# Questions and answers on a minibinder for an HK97 gp10 family phage protein

The target is a phage protein of the HK97 gp10 family from an unclassified member of Caudoviricetes.

Target sequence: MGKFDFEIDPAFLRSLGKLSDVDKYAPQMVNAAVPILEKRVKAELAKHRRTGTMIDSVKKTRAKRTKDGAYIATVRPTGVATQYINSKGELKERKTPVRNMEILAHMEYGTKKQAPTPILTKALNDSKSECERAMAEAFKKETGLK

Starting binder sequence: EFSFPFGFPFLDKKGKKKVLAVTISVDPNGELSIRLKPVDEEDASKFPNLFPLSSSLERLRRRLLRRRR

The predicted pose of the binder on its target:
């Protein structure tokens, strides 16, 4: 008890200042996790014989600040598909292009004719611990906490 | 509709206890999102799987919020 009268370590005080500056480190935390999600979504799609075009359409965004003070990034397929693979395994042309994001949503949740194959849910489950660790590392790095 | 919440403690510029609430989720439109939002610590109970404070961060927080008597 007698040893407790001395001041706080200057490194702690510096870290406290950085802790309050959320706009400086929160984007780095989000940007550290989102590539992990992107990679895992592509890997899951590859397991289900999706076209290389579908897999290549998967993109991540950079962290953006929202009006309500959150920071968000996403992973989604982009663009449209002009082809599909029929029940015989043959590549066919679509009469009208379909958004790749809609195709993935139909896989994820299923349709009247298609049982769900939850690509995104599995990608999340398989990568969530790695995302958490990546965000923790970014948090420590940006705030100076060891 | 699946999500994975966790959080990181911090102090705002006024010294108030807050949590960076993180949610990774699958949305109905076919995308994954990761969302990080500062919330008051009192609202953090809505995130039951919050990441535990690291010991160094918890020690810092305790020292700064404790007054000598």
């Amino acid at each position: 008890m007698g040893k407790f009268d001395f001041e706080i370590d200057p490194a702690f005080l510096r870290s406290l200042g950085k802790l309050s500056d959320v706009d400086k480190y929160a984007p780095q935390m989000v940007n550290a996790a989102v590539p992990i999600l992107e990679k895992r979504v592509k890997a899951e799609l590859a397991k289900h014989r999706r076209t290389g075009t579908m897999i290549d359409s998967v993109k991540k965004t950079r962290a953006k600040r929202t009006k309500d003070g959150a920071y968000i990034a996403t992973v989604r397929p982009t663009g449209v598909a002009t082809q599909y693979i029929n029940s015989k395994g043959e590549l066919k042309e679509r009469k009208t292009p379909v958004r790749n994001m809609e195709i993935l949503a139909h896989m994820e949740y299923g349709t009247k004719k298609q049982a769900p194959t939850p690509i995104l849910t599995k990608a999340l489950n398989d990568s969530k611990s790695e995302c958490e660790r990546a965000m923790a590392e970014a948090f420590k790095k940006e705030t100076g906490l060891k | 509709e699946f999500s994975f919440p966790f959080g990181f403690p911090f102090l705002d510029k006024k010294g108030k206890k807050k949590v960076l609430a993180v949610t990774i989720s699958v949305d109905p439109n076919g995308e994954l999102s990761i969302r990080l939002k500062p919330v008051d610590e009192e609202d953090a109970s809505k995130f039951p799987n919050l990441f535990p404070l690291s010991s160094s961060l918890e020690r810092l927080r305790r020292r700064l919020l404790r007054r000598r008597r």

All structures and binding outcomes described here come from a structure prediction model, not from laboratory measurement.

## 1. F4W and I34M

What happens when the starting design, the first incumbent, takes F4W on strand 1 and I34M on strand 3?

Prediction: the pair is strongly damaging, so the incumbent stays. Binder F4 packs against target K128, while W4 finds no lasting contact. I34 sits against target L37, A73 and M135 and pairs backbone to backbone with A73; M34 loses all of this and touches L124, K128 and C131 instead. The whole pose differs, so neither mutation can be blamed alone. One possible reason is that tryptophan is too bulky for the space phenylalanine fills.

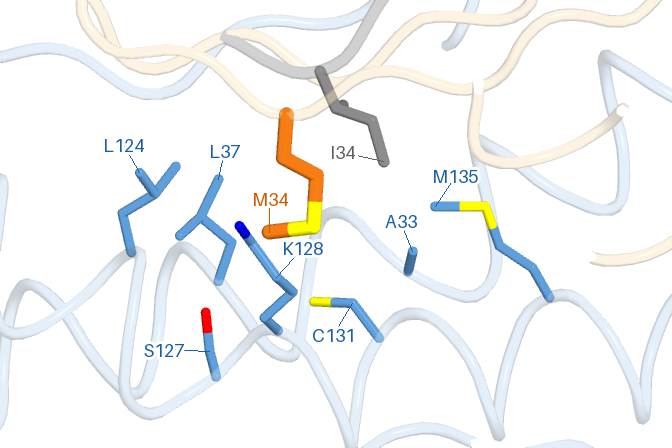
Close-up of I34M, old side chain gray, new one orange and target residues blue, including L37, L124, K128, C131 and M135. These views use one predicted model apiece and draw its polar contacts as dashes; the description keeps to bonds found in a majority of the models.

## 2. N29S and K37L

Can the same incumbent accept N29S in a loop and K37L on strand 3?

Prediction: this candidate is tolerated, with no real change, and is not carried forward. Position 29 only brushes target M101 and A105, with either residue. K37 forms a salt bridge with target D68 and packs on A70; L37 keeps only the A70 contact. Binder R35 also bridges D68 in the incumbent, which may be why losing one positive charge costs little.

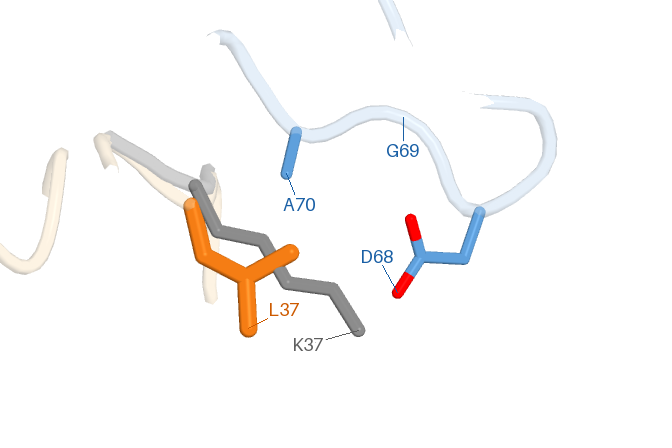
Close-up of K37L, with target residues D68, G69 and A70.

## 3. P5R and L11K

Both mutations lie on strand 1. How does the incumbent fare with P5R and L11K together?

Prediction: the pair is advantageous, and both mutations are carried into a new incumbent. The contacts explain little of this. Position 5 has no steady target contact before or after. L11 lies loosely near target L16, L19 and S20, and K11 reaches only S20. Elsewhere, binder V26 gains contact with target T121, L32 with V41 and R35 with I72. The candidate does not show which mutation helps.

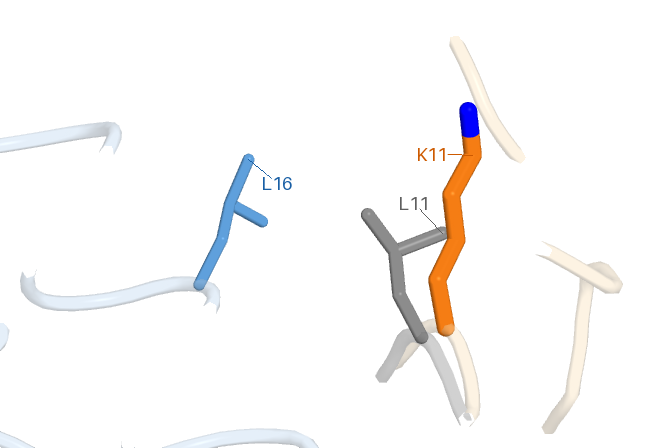
Close-up of L11K, with target residue L16.

## 4. E1Q, L32I and R59A

What if the new incumbent takes E1Q at its start, L32I on strand 3 and R59A on helix 1?

Prediction: tolerated, and the incumbent stands. Binder positions 1 and 59 make no steady target contact in either version. L32 packs on target L37, V41, L120 and L124; I32 keeps L37 and L120, along with the backbone pairing to V75. Isoleucine is as greasy as leucine, which probably explains why the swap is accepted.

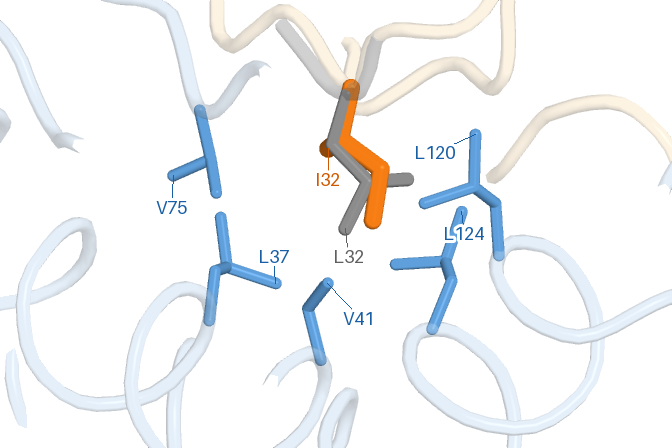
Close-up of L32I, with target residues L37, V41, V75, L120 and L124.

## 5. N29D and L32I

Does L32I behave differently when the loop mutation N29D comes with it?

Prediction: no clear change is expected; the candidate is tolerated but not adopted. D29 packs on target M101 just as N29 does. I32 again gives up target V41 and L124 while holding L37, L120 and the backbone pairing with V75. The two side chains at position 29 are close in size, which may be why the contact survives.

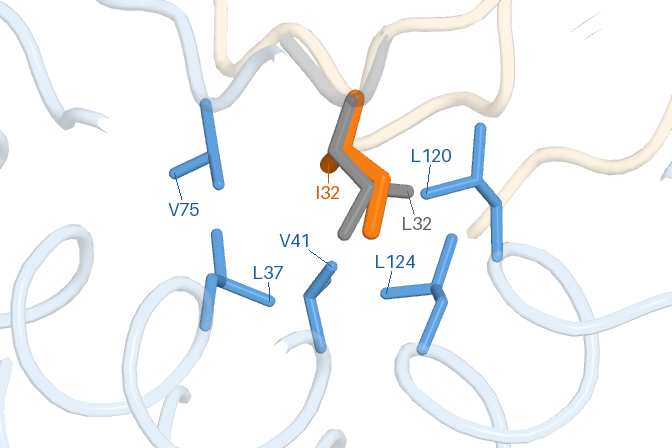
Close-up of L32I beside target residues L37, V41, V75, L120 and L124.

## 6. F2M and S55Y

Near the start of strand 1, can F2M stand in for the aromatic ring, with S55Y added on helix 1?

Prediction: the incumbent is predicted to tolerate both, though it gains nothing and remains unchanged. F2 packs on target T121, L124 and N125, whereas M2 shifts to Y109. Position 55 has no steady contact either way. Methionine is still a sizeable nonpolar side chain, so it may find enough greasy surface at this spot.

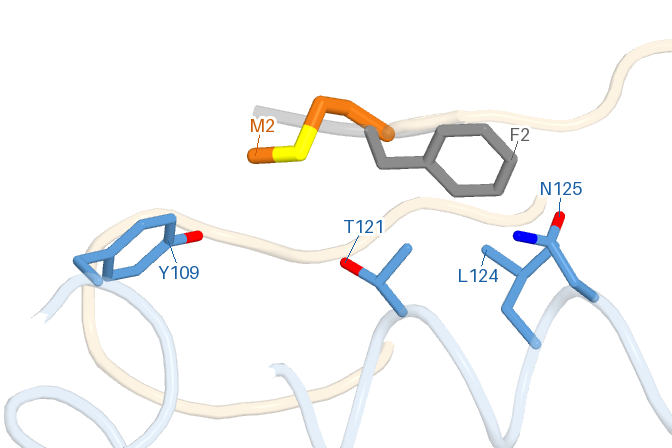
Close-up of F2M, with target residues Y109, T121, L124 and N125.

## 7. K14N, L32I and E41K

What do two loop mutations that change charge, K14N and E41K, do alongside L32I?

Prediction: they are tolerated, and the incumbent is kept. Neither loop position touches the target steadily before or after, so a change of charge there has little to act on. I32 repeats its earlier pattern, keeping target L37, L120 and the V75 backbone pairing.

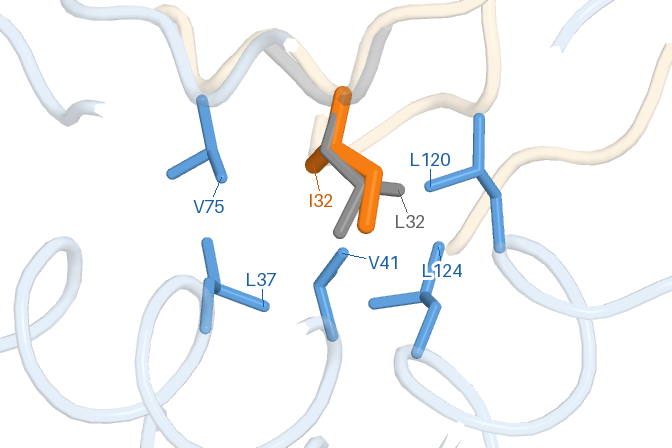
Close-up of L32I, showing target residues L37, V41, V75, L120 and L124.

## 8. L20I, S33Y and L36I

How does the incumbent respond to L20I on strand 2 with S33Y and L36I on strand 3?

Prediction: strongly damaging, so none of the three is kept. L20 packs on target V22, Y25, M29 and F139, but I20 holds only V22. I36 keeps L36's contacts with A26, M29 and V30 and its backbone pairing with Y71, while Y33 packs on T74. The pose shifts, and binder F10 loses target V22. The different shape of isoleucine may suit the pocket around position 20 poorly, but the three mutations are not separated.

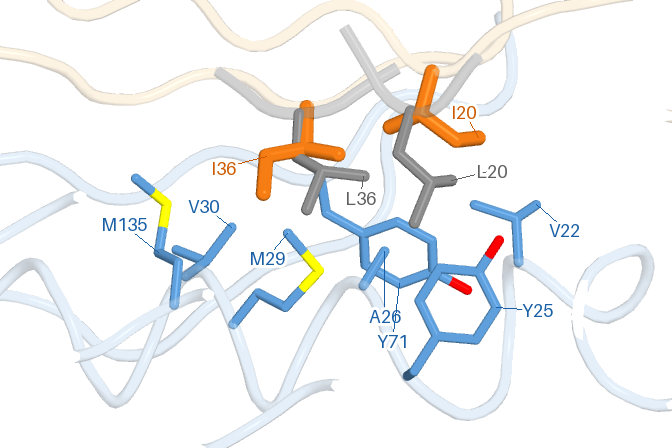
Close-up of L36I and L20I, with target residues V22, Y25, A26, M29, V30, Y71 and M135.

## 9. L32I and R35V

Can strand 3 lose a charge, through R35V, while also taking L32I?

Prediction: the incumbent is expected to tolerate this pair, but does not improve and stays in place. R35 bridges target D68 and packs on A70 and I72; V35 keeps only I72. Binder K37 can also pair with D68, so one positive charge may be enough here. I32 behaves as before.

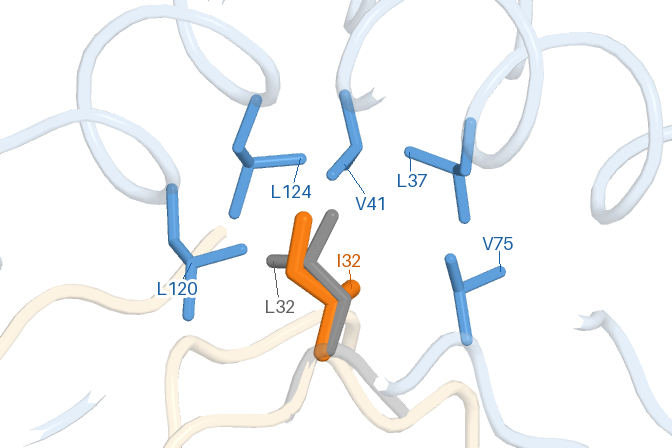
Close-up of L32I, with target residues L37, V41, V75, L120 and L124 drawn.

## 10. K11L, N29D and L32I

What if N29D and L32I return together, now with K11L restoring the original leucine on strand 1?

Prediction: advantageous, and all three mutations enter the new incumbent. L11 packs on target L19, where K11 only brushed S20. D29 still touches M101, and I32 keeps L37, L120 and the V75 pairing. N29D and L32I without K11L were merely tolerated, so K11L appears to make the difference, plausibly because a greasy side chain suits L19 better than a charged one.

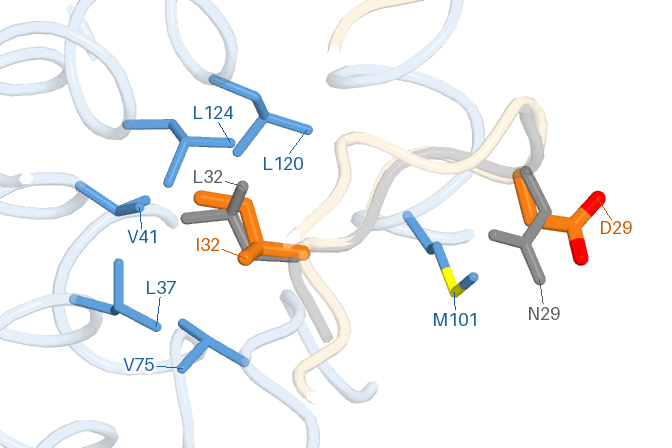
Close-up of L32I and N29D, with target residues L37, V41, V75, M101, L120 and L124.

## 11. V26A, L36M and F51M

Can three greasy positions, on strand 2, strand 3 and a loop, change to V26A, L36M and F51M?

Prediction: damaging; the incumbent remains. V26 packs on target E108, L120 and L124, but A26 keeps only L120, though its backbone gains a hydrogen bond to Y109. M36 loses packing on Y71, and M51 drops L145 and K146 while keeping F139 and K140. Less buried surface is a likely reason, with the blame shared among all three.

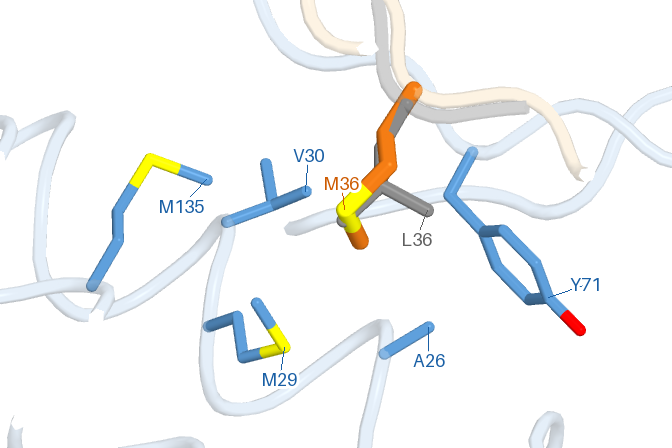
Close-up of L36M, with target residues A26, M29, V30, Y71 and M135.

## 12. F4R and L57F

What does a positive charge do on strand 1, as F4R, with L57F on helix 1?

Prediction: the pair is damaging and is dropped. R4 still lies against target L124 and K128, the same residues F4 packs on, but it puts one positive charge near another at K128. That repulsion is a plausible cost. F57 also moves from target L145 to L19, so the loss cannot be assigned to one mutation.

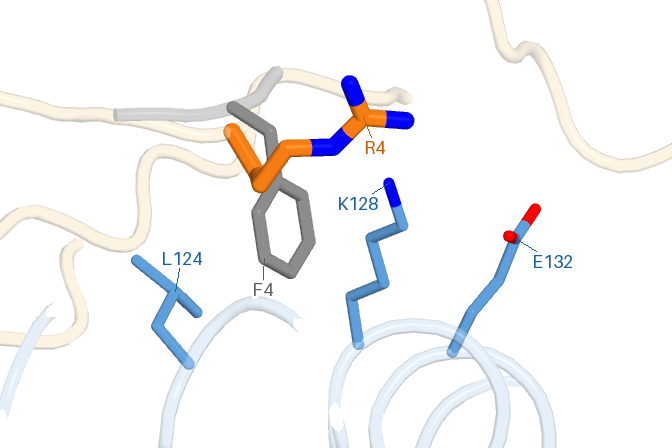
Close-up of F4R, with target residues L124, K128 and E132.

## 13. F10I, P38F and R59G

How does the incumbent take F10I on strand 1, P38F on strand 3 and R59G on helix 1?

Prediction: strongly damaging, leaving the incumbent as it was. F10 packs on target L19 and V22; I10 leaves both for F139. F38 packs on V22, which P38 only grazes. The side chain of R59 hydrogen-bonds to the backbone of target K146, and glycine has no side chain to do so. Losing an aromatic ring at position 10 may matter most, but the candidate does not isolate it.

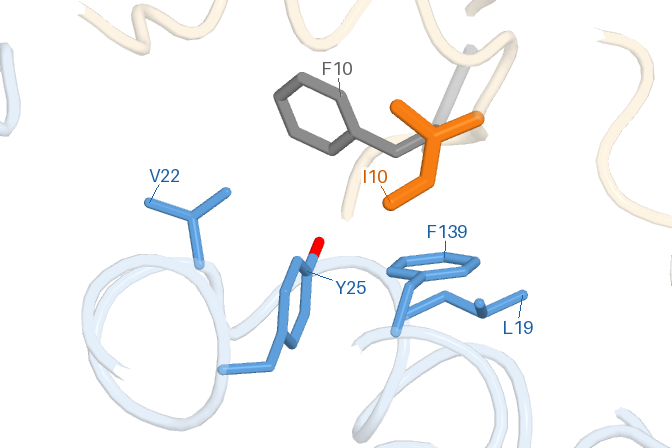
Close-up of F10I, with target residues L19, V22, Y25 and F139.

## 14. F6K and L20A

Target E132 is acidic. Does F6K on strand 1 make use of it, when L20A on strand 2 comes too?

Prediction: the combination is strongly damaging, and the incumbent holds. K6 does form a salt bridge with target E132, but loses F6's contact with M135. A20 touches nothing steadily, whereas L20 packs on V22, Y25, M29 and F139. Alanine is probably too small to fill that pocket, and the new salt bridge does not make up for the combined losses.

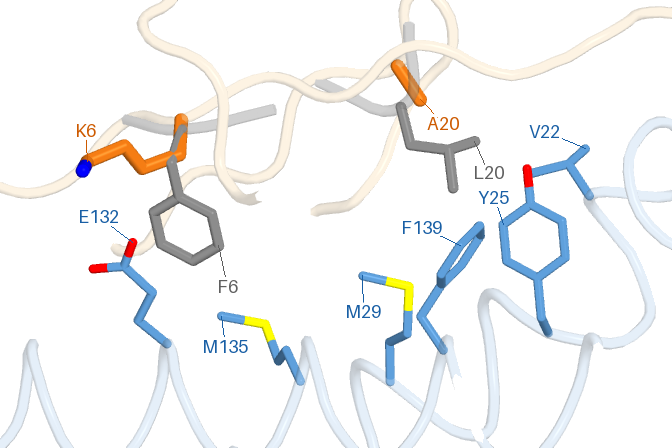
Close-up of L20A and F6K, with target residues V22, Y25, M29, E132, M135 and F139.

## 15. F4V, K13S and L65Y

Is a smaller greasy residue enough at position 4, as F4V, with K13S in a loop and L65Y on helix 1?

Prediction: this candidate is damaging and goes no further. V4 still packs on target L124 and K128, and positions 13 and 65 have little or no contact to lose. Elsewhere, binder L11 loses L19, and F51 loses L145 and K146. Valine covers less surface than phenylalanine, which may contribute, but the contacts explain the result only partly.

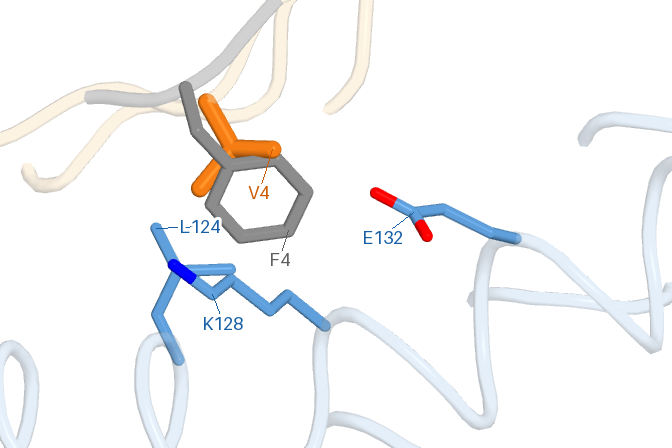
Close-up of F4V, with target residues L124, K128 and E132.

## 16. F4A, L11F and R59D

What if position 4 shrinks further, to F4A, while L11F and R59D are made as well?

Prediction: damaging, with the incumbent retained. A4 keeps target K128 but loses L124, as expected for so small a side chain. F11 still packs on L19. D59 lacks the hydrogen bond that R59 makes to the backbone of K146, and binder S56 loses its own bond there. The separate costs are not resolved.

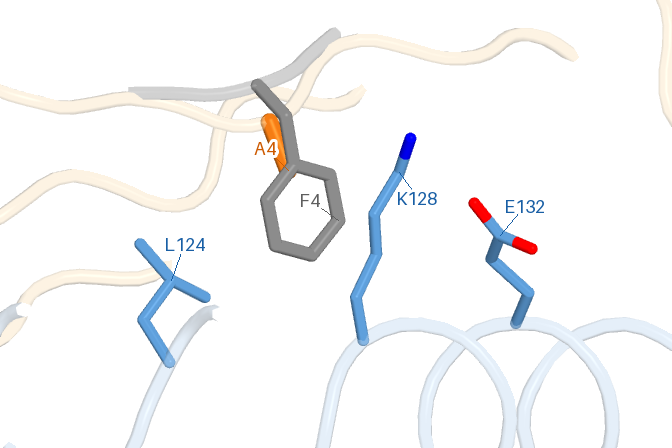
Close-up of F4A, showing target residues L124, K128 and E132.

## 17. P9V and V26I

Finally for strands 1 and 2, do P9V and the slightly larger V26I fit?

Prediction: strongly damaging, so the incumbent is unchanged. The mutated positions do not explain it well: I26 swaps target E108 for T121 while keeping L120 and L124, and position 9 had only faint contact. The larger changes are nearby, where binder F8 loses F139 and F10 loses V22. Crowding from the extra bulk at position 26 is possible, but unproven.

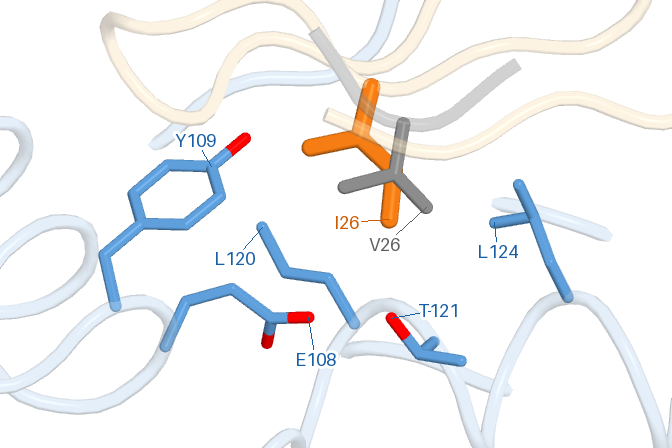
Close-up of V26I, with target residues E108, Y109, L120, T121 and L124.

## The best design

The overall best is the incumbent from candidate 10. It differs from the starting design by P5R, N29D and L32I, with leucine back at position 11, and is predicted to be a strong improvement over that start.

Final binder sequence: EFSFRFGFPFLDKKGKKKVLAVTISVDPDGEISIRLKPVDEEDASKFPNLFPLSSSLERLRRRLLRRRR

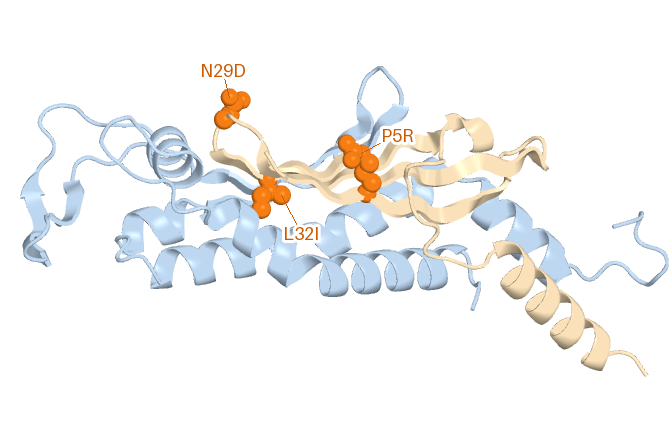
The whole final complex, target pale blue and binder pale orange, with side chains that differ from the start as orange spheres.

## What does this target want from a binder?

The predictions favor a greasy, well-filled face on the binder's strands, set against the target's helices. Strand 1 supplies F2, F4, F6, F8 and F10. Position 4 favors phenylalanine: tryptophan, arginine, valine and alanine all appear in losing candidates, though always with other mutations. Position 2 is more forgiving and accepts methionine. Position 11 favors leucine over lysine, facing target L19.

On strand 2, L20 fills the pocket formed by V22, Y25, M29 and F139, and both isoleucine and alanine there belong to strongly damaging candidates. V26 seems to want its present size, since smaller and larger replacements both accompany losses. On strand 3, position 32 accepts leucine or isoleucine, while I34 and L36 combine greasy packing with backbone pairing. R35 and K37 both answer the negative charge of D68, and either can be replaced singly; losing both is untested.

The predictions advise against placing positive charge near K128, trading greasy contacts for a lone salt bridge at E132, or disturbing the contacts around V22, which weaken in several of the worst candidates. Loop positions without target contact, such as 14 and 41, leave more freedom.